Designing a minibinder against a cupin type-2 domain protein

The target, a cupin type-2 domain-containing protein from Alphaproteobacteria: MPKLDLAAIPQTNATGYPAPFDAPVQGRWYRRLAPAAGMTQLKASHVVLKPGAWSSQRHWHRDIDELLVMVSGEAVLVDDAGEQVIHPGDIIAWPAGVENGHHLQNRSDEDCVFVVAAAGDYESDGGEYPDIDMVFDPDGYARKDGTRYETDRIP

The starting binder, 74 residues long: MEEEIKKELKRVTKKLLKEGYPKKMINIAIEYFYMLPPKKKNKMIKKMLKKGDDYAVEYMKKIIKEARQELRRI

Modelled complex:
């Protein structure tokens, strides 16, 4: 049925981040909408951020567009321009290749909920995490000197 | 059928570990697989059981790639 039954889609807080960078995202609970709906051209998640959780480490993508819609609660968008509060109905777009590292933090005492969609060249994509010693490419996470983190490596 | 696929995925996990895939990624990929729509998931379970472990290993490598792309988007 085209209307997704969110209650029927399992939540997870899984992350590929190596320690200690995984700690801030433990309260990020999401439903993978694309595989649940059989969509292959678009990736999308329904995300619940618990109080204090981050949506991700602050990052940007070379080859992926991202679009985020705030559904409920509030979060702080942190990027190169600083910090701003995002309210329900607000929409954020991040074009591929714009090196403005970004993420959301839930600094409130309530859950916040958003939907994020993404599309682009996942096979070639890479990017950088400005605040930490990490980059990513098709082969996984690496330090900025090129040495690999092992937890996300593919042989 | 449920017990059979659990046993096959244990064998597949052992093969993937031997090939150097991190256990964390294998576990995330199995979670991702079980979150697929029931019709697609059940069709793939039947196919993996019919075609055997080598087919299942290659399919799970594809799932690892897909799950990893999802992890990096978030």
């Amino acid at each position: 049925m085209p209307k997704l039954d969110l209650a029927a889609i399992p939540q997870t807080n899984a992350t590929g981040y190596p320690a200690p960078f995984d700690a801030p995202v433990q309260g990020r609970w999401y439903r993978r909408l694309a595989p649940a709906a059989g969509m292959t051209q678009l990736k999308a998640s329904h995300v619940v951020l618990k109080p204090g959780a981050w949506s991700s480490q602050r990052h940007w993508h070379r080859d992926i567009d991202e679009l985020l819609v705030m559904v409920s609660g509030e979060a702080v968008l942190v990027d190169d321009a600083g910090e701003q509060v995002i309210h329900p109905g607000d929409i954020i777009a991040w074009p591929a290749g714009v090196e403005n590292g970004h993420h959301l933090q839930n600094r409130s005492d309530e859950d916040c909920v958003f939907v994020v969609a993404a599309a682009g060249d996942y096979e070639s994509d890479g990017g950088e995490y400005p605040d930490i010693d990490m980059v990513f490419d098709p082969d996984g996470y690496a330090r900025k000197d090129g040495t690999r983190y092992e937890t996300d490596r593919i042989p | 059928m449920e017990e059979e696929i659990k046993k096959e995925l244990k064998r597949v996990t052992k093969k993937l570990l031997k090939e150097g895939y991190p256990k964390k990624m294998i576990n995330i990929a199995i979670e991702y697989f079980y979150m697929l729509p029931p019709k697609k998931k059940n069709k793939m379970i039947k196919k993996m059981l019919k075609k055997g472990d080598d087919y299942a290993v290659e399919y799970m490598k594809k799932i690892i790639k897909e799950a990893r792309q999802e992890l990096r988007r978030i």

The site spans target strands bearing R28, Y30, R32 and K43, and loops that include T12–Y17, F136–Y141 and T151–P155. The binder meets it with helix 2, helix 4 and their neighboring loops. Every structure and binding outcome here is computed, not measured. Each variant is built on the running best, initially the starting binder, and compared with it.

1. What happens with Y21K/Y32K, in a binder loop and helix 2? Prediction: computed binding goes down sharply. Originally, binder Y21 rests against target I154 and P155, and binder Y32 against target R32 and P35. The variant cannot be placed reliably. Flexible, charged lysines are plausibly poor substitutes for these rings, though neither change is tested alone.

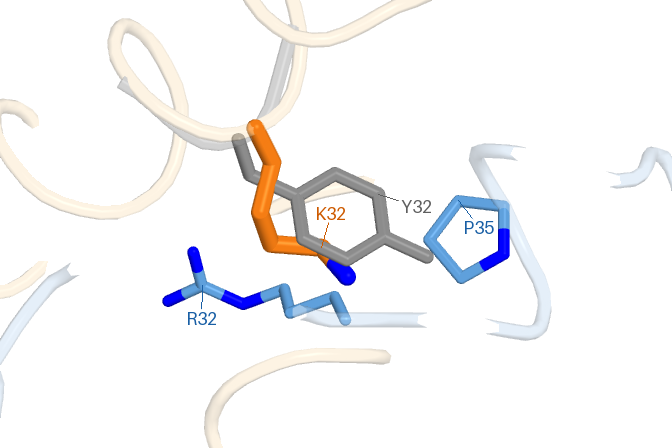
Y32K laid onto the earlier pose near target R32 and P35, with the old side chain gray, the new one orange and target residues blue. In every panel, a dashed line is a polar contact in that particular model; the discussion ignores those that don't recur across predictions.

2. How does K24E, a charge reversal in helix 2, fare? Prediction: it underperforms in silico, and its pose is uncertain. The binder's lysine donates hydrogen bonds to the backbone of target T15 and Y17. A glutamate side chain cannot ordinarily donate them, which probably explains the loss.

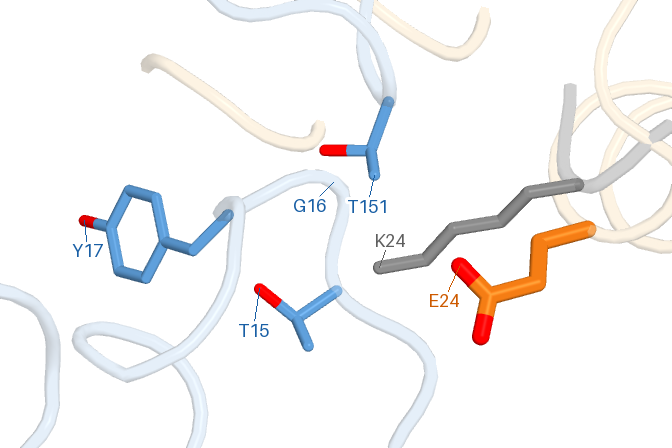
K24E beside target T15, G16, Y17 and T151.

3. What does R72Y/I74R do at the binder's C-terminal end? Prediction: computed binding holds about level. Binder R72 lies against target F136 and Y141, whereas the tyrosine finds no lasting partner. Binder I74 touches target R28 and Y30, while the arginine only grazes target E66. These losses leave the level outcome unexplained, and the starting binder remains the running best.

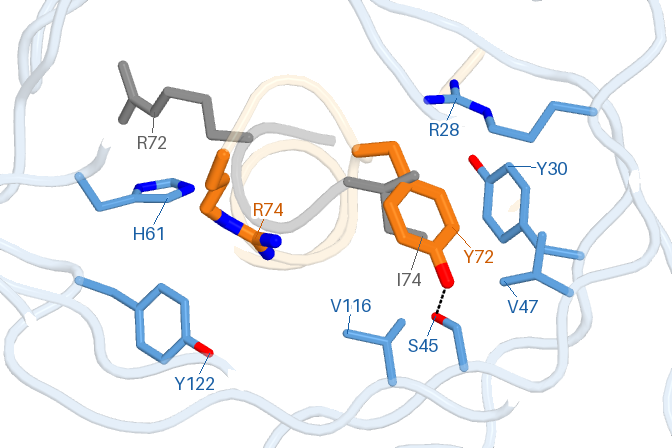
R72Y/I74R, with the old binder laid onto the new pose, near target R28, Y30, V47 and H61.

4. What about L36W, in the loop after helix 2? Prediction: the modelled interface neither improves nor deteriorates appreciably. Tryptophan settles against target P35, which leucine only brushes, but binder P22, K24 and M25 each lose a contact. Gains and losses may cancel, and the change is not kept.

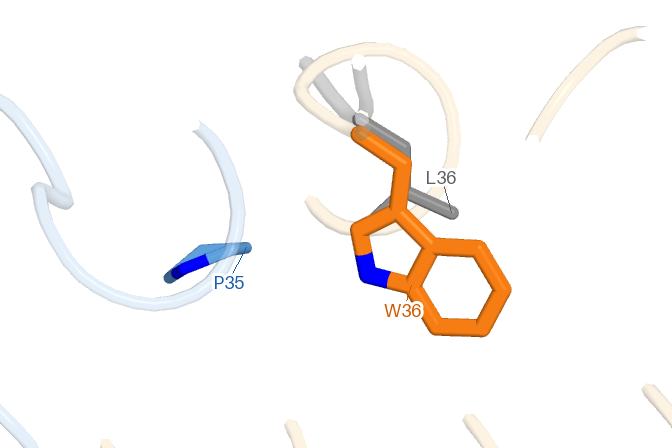
L36W next to target P35.

5. Does R72M, in helix 4, make a difference? Prediction: predicted affinity stays much the same. Methionine preserves the arginine's contacts with target F136 and Y141 and adds G140, suggesting that this packing needs no positive charge. The running best keeps R72.

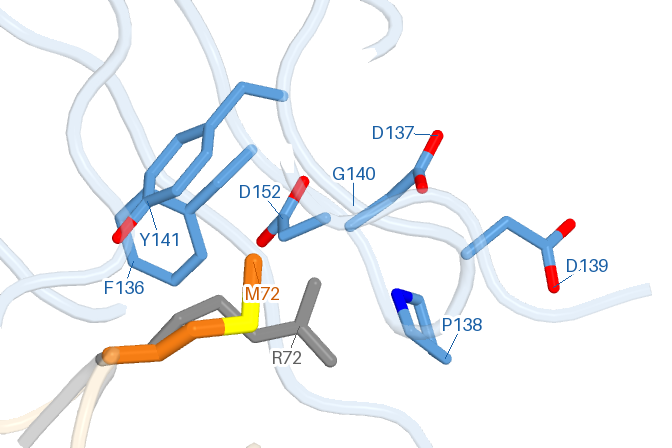
R72M among target F136, G140 and Y141.

6. What follows from E70L, also in helix 4? Prediction: the modelled interface deteriorates severely. The binder's glutamate forms a salt bridge with target K43; with leucine, no dependable pose emerges. This basic patch of the target appears to need an acidic partner, which a hydrocarbon side chain cannot supply.

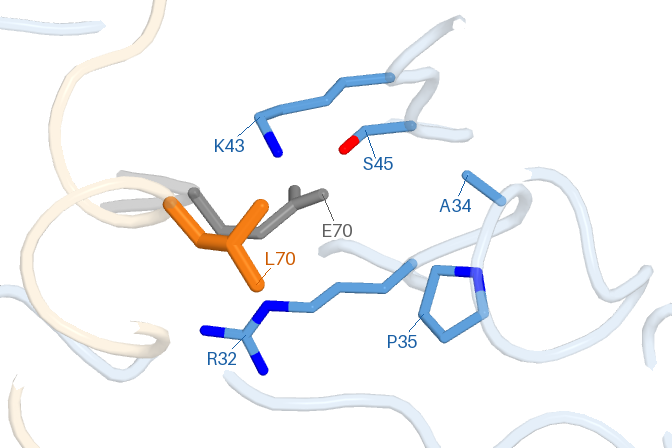
E70L near target R32, K43 and S45.

7. And Q69E, one position earlier? Prediction: it performs on a par with the running best in silico. The binder residue stays against target Y122 but trades a hydrogen bond to target E123 for a salt bridge with K43. The exchange seems roughly even, and Q69 stays.

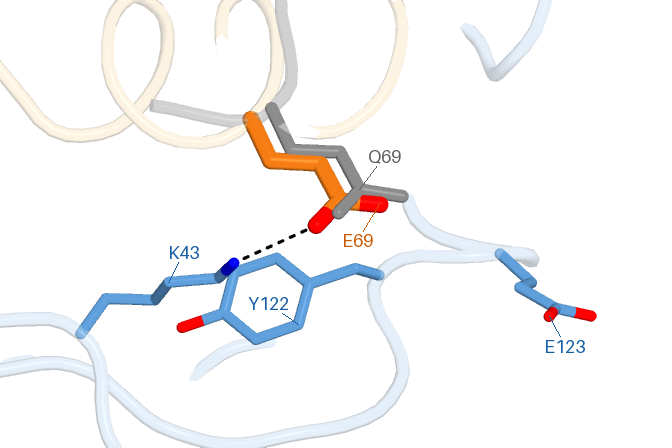
Q69E with target K43, Y122 and E123.

8. What comes of I74F, at the binder's last residue? Prediction: predicted affinity increases. Phenylalanine retains the isoleucine's contacts with target R28 and Y30 and reaches V47, while its backbone hydrogen-bonds to target Y17 and Y129. The larger ring may seat the terminus better, despite some lost packing at binder I28, Y32 and I64. This variant becomes the running best.

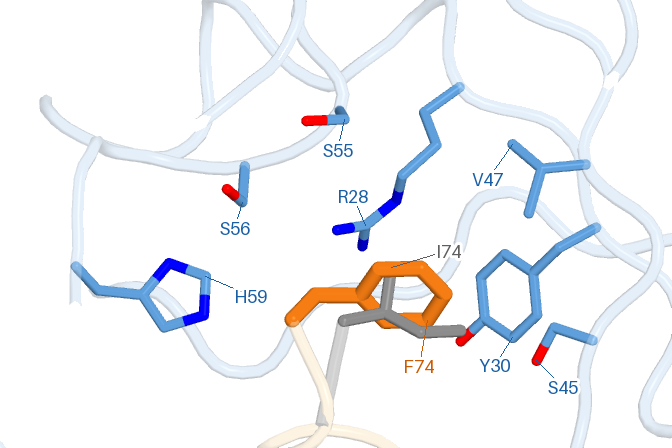
I74F beside target R28, Y30 and V47.

9. How does E70R/R73Y, in helix 4, compare? Prediction: computed binding goes down steeply. At binder position 70, the salt bridge to target K43 gives way to two positive charges close together. Binder Y73 gains contacts, including a hydrogen bond to target D125, but lacks the arginine's bond to target S45. Repulsion is a likely cause, consistent with E70L, although the tyrosine may contribute.

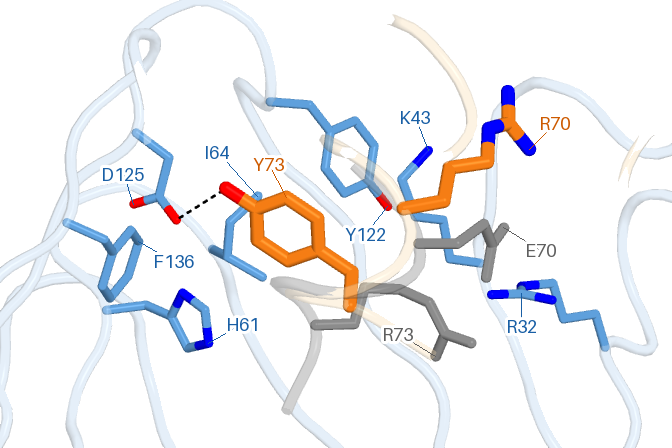
E70R/R73Y near target R32, K43, H61, Y122 and D125.

10. Where does K24N/M25R, in helix 2, lead? Prediction: it underperforms in silico by a wide margin, with no trustworthy pose. In the running best, binder K24 bonds to the backbone of target T15 and Y17, and binder M25 leans on target D152. Asparagine can donate hydrogen bonds but may be too short to reach. The part played by M25R cannot be separated out.

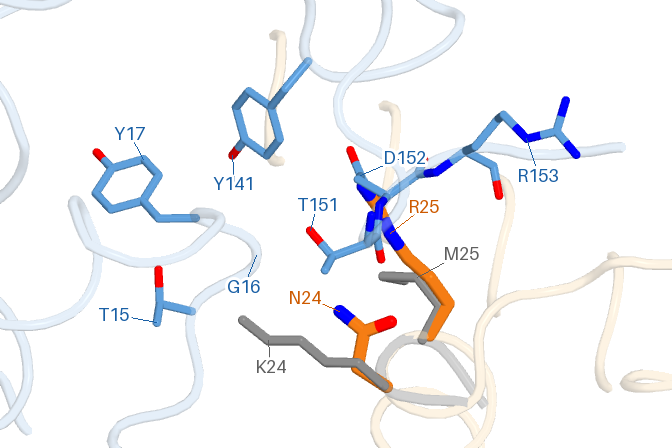
K24N/M25R laid onto the earlier pose, near target T15, Y17, T151 and D152.

11. What is the effect of Y32F, which removes a hydroxyl from helix 2? Prediction: the modelled interface improves greatly. Either ring lies against target R32, so the visible differences are elsewhere. Binder I28 regains target A14, binder M35 meets target R32, and binder E70 switches its salt bridge from target K43 to R32, while binder R72 and R73 each lose a contact. Shedding the hydroxyl may let this region settle better, though the contacts do not fully explain so large a gain. The running best now carries Y32F/I74F.

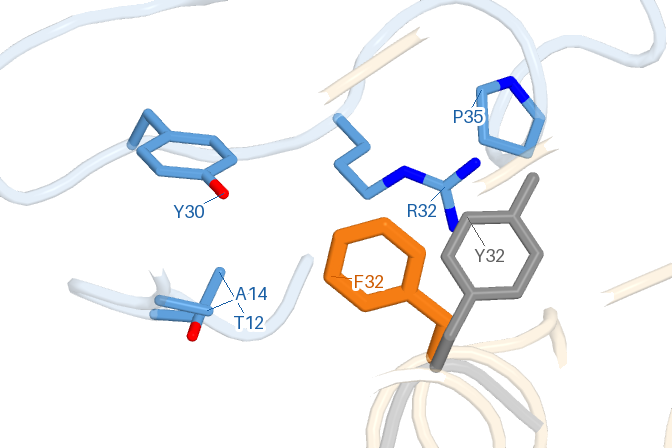
Y32F with target A14, Y30, R32 and P35.

12. How does the binder respond to P22A/R68H, in the loop before helix 2 and in helix 4? Prediction: computed binding goes up. Binder A22 keeps the proline's packing on target T151, D152 and R153 and adds a backbone-to-backbone hydrogen bond with R153, perhaps because alanine has the amide hydrogen that proline lacks. Binder H68, like the arginine, touches target I154 and bonds to the D152 backbone. It adds a second bond to D152 and now packs against D139 instead of bonding to it. Either change could be responsible, and both join the running best.

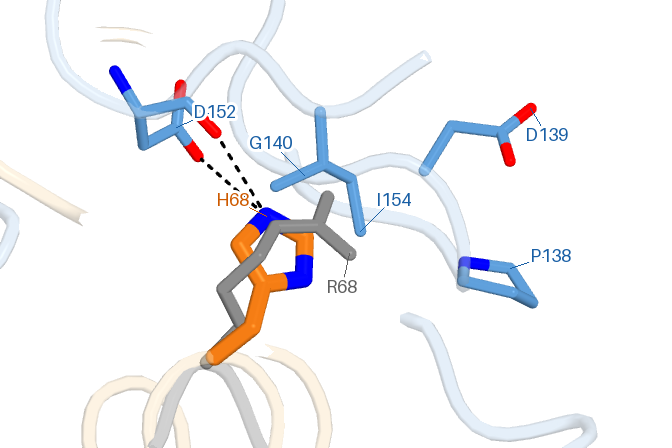
R68H among target D139, D152 and I154.

13. What does F74V do at the terminus? Prediction: predicted affinity is essentially unchanged. Valine leaves the ring's packing on target R28, Y30 and V47 for target E66, W94, H102 and V116, with backbone hydrogen bonds to R28 and E66. The terminus apparently has an alternative seat of similar value. F74 stays.

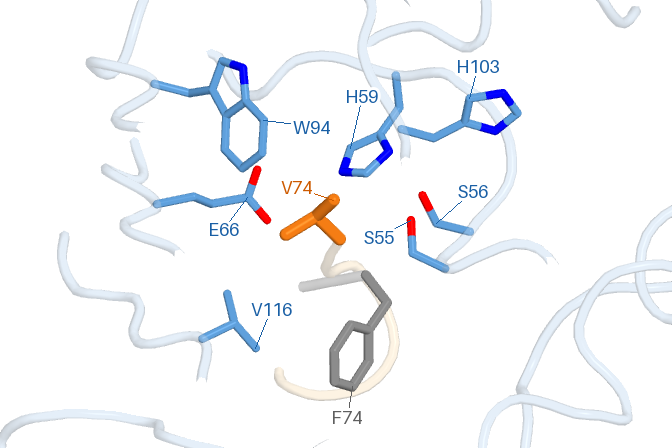
F74V near target E66, W94 and V116.

14. What results from E70N/L71V, in helix 4? Prediction: predicted affinity decreases drastically. Binder V71 touches target T15 as leucine does, but neutral N70 forfeits the salt bridge to target R32 and only skims the basic patch. Binder K24 also loses its bond to target T15. The missing charge fits the other variants at position 70, though L71V may share responsibility.

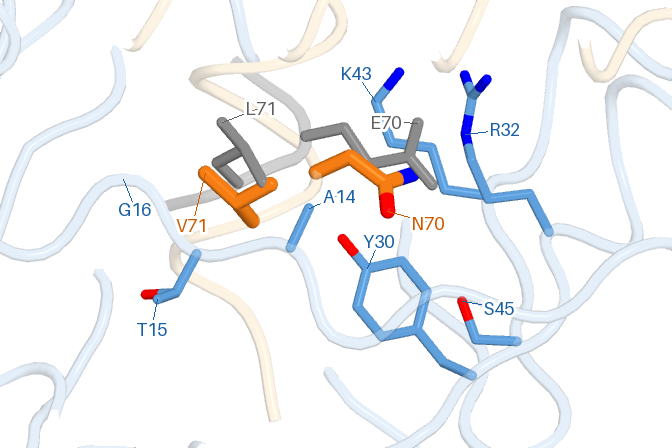
E70N/L71V near target T15, Y30, R32 and K43.

15. How does E31T, in helix 2, turn out? Prediction: computed binding scarcely moves. The binder's glutamate hydrogen-bonds to target T12, which the shorter threonine hardly reaches. That bond seems dispensable, though new packing between binder F32 and target Y30 may compensate. The change is not kept.

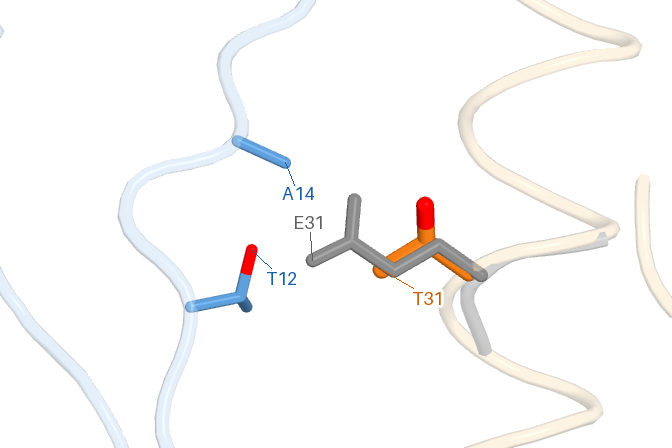
E31T beside target T12 and A14.

16. And E31Q, at the same position? Prediction: the modelled interface is about as good as before. Glutamine preserves the hydrogen bond to target T12 without the charge. Together with E31T, this suggests that the position need not be acidic. The running best keeps E31.

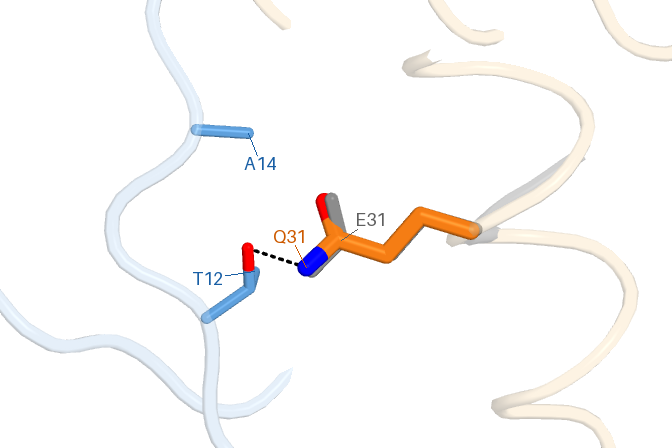
E31Q beside target T12 and A14.

The overall best is variant 12, carrying P22A/Y32F/R68H/I74F. It far outperforms the starting binder in silico, and its interface is predicted with confidence.

Its sequence: MEEEIKKELKRVTKKLLKEGYAKKMINIAIEFFYMLPPKKKNKMIKKMLKKGDDYAVEYMKKIIKEAHQELRRF

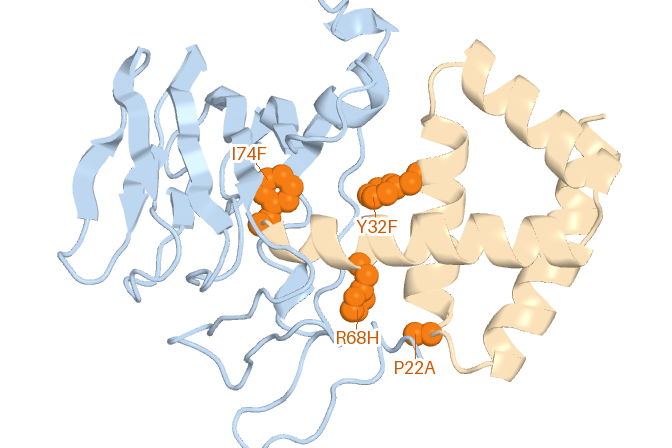
The final complex, with the target pale blue, the binder pale orange and the side chains that differ from the start as orange spheres.

What, then, does this target want from a binder? The predictions favor an acidic side chain at binder position 70, facing target R32 and K43, and a long hydrogen-bond donor, lysine, at 24, reaching the backbone of target T15 and Y17. At binder position 32 they strongly prefer phenylalanine to tyrosine against target R32. At 74, phenylalanine outperforms isoleucine, though valine does about as well in a different seat. Binder A22 and H68 are favored as a pair along target T151–I154. Binder Y21, M25 and R73 are prudent to keep, although none is changed alone, while positions 31, 36, 69 and 72 tolerate the alternatives tried.

Above all, the predictions argue against a neutral or positive residue at binder position 70, an acidic or probably a short one at 24, and lysines replacing both rings at 21 and 32.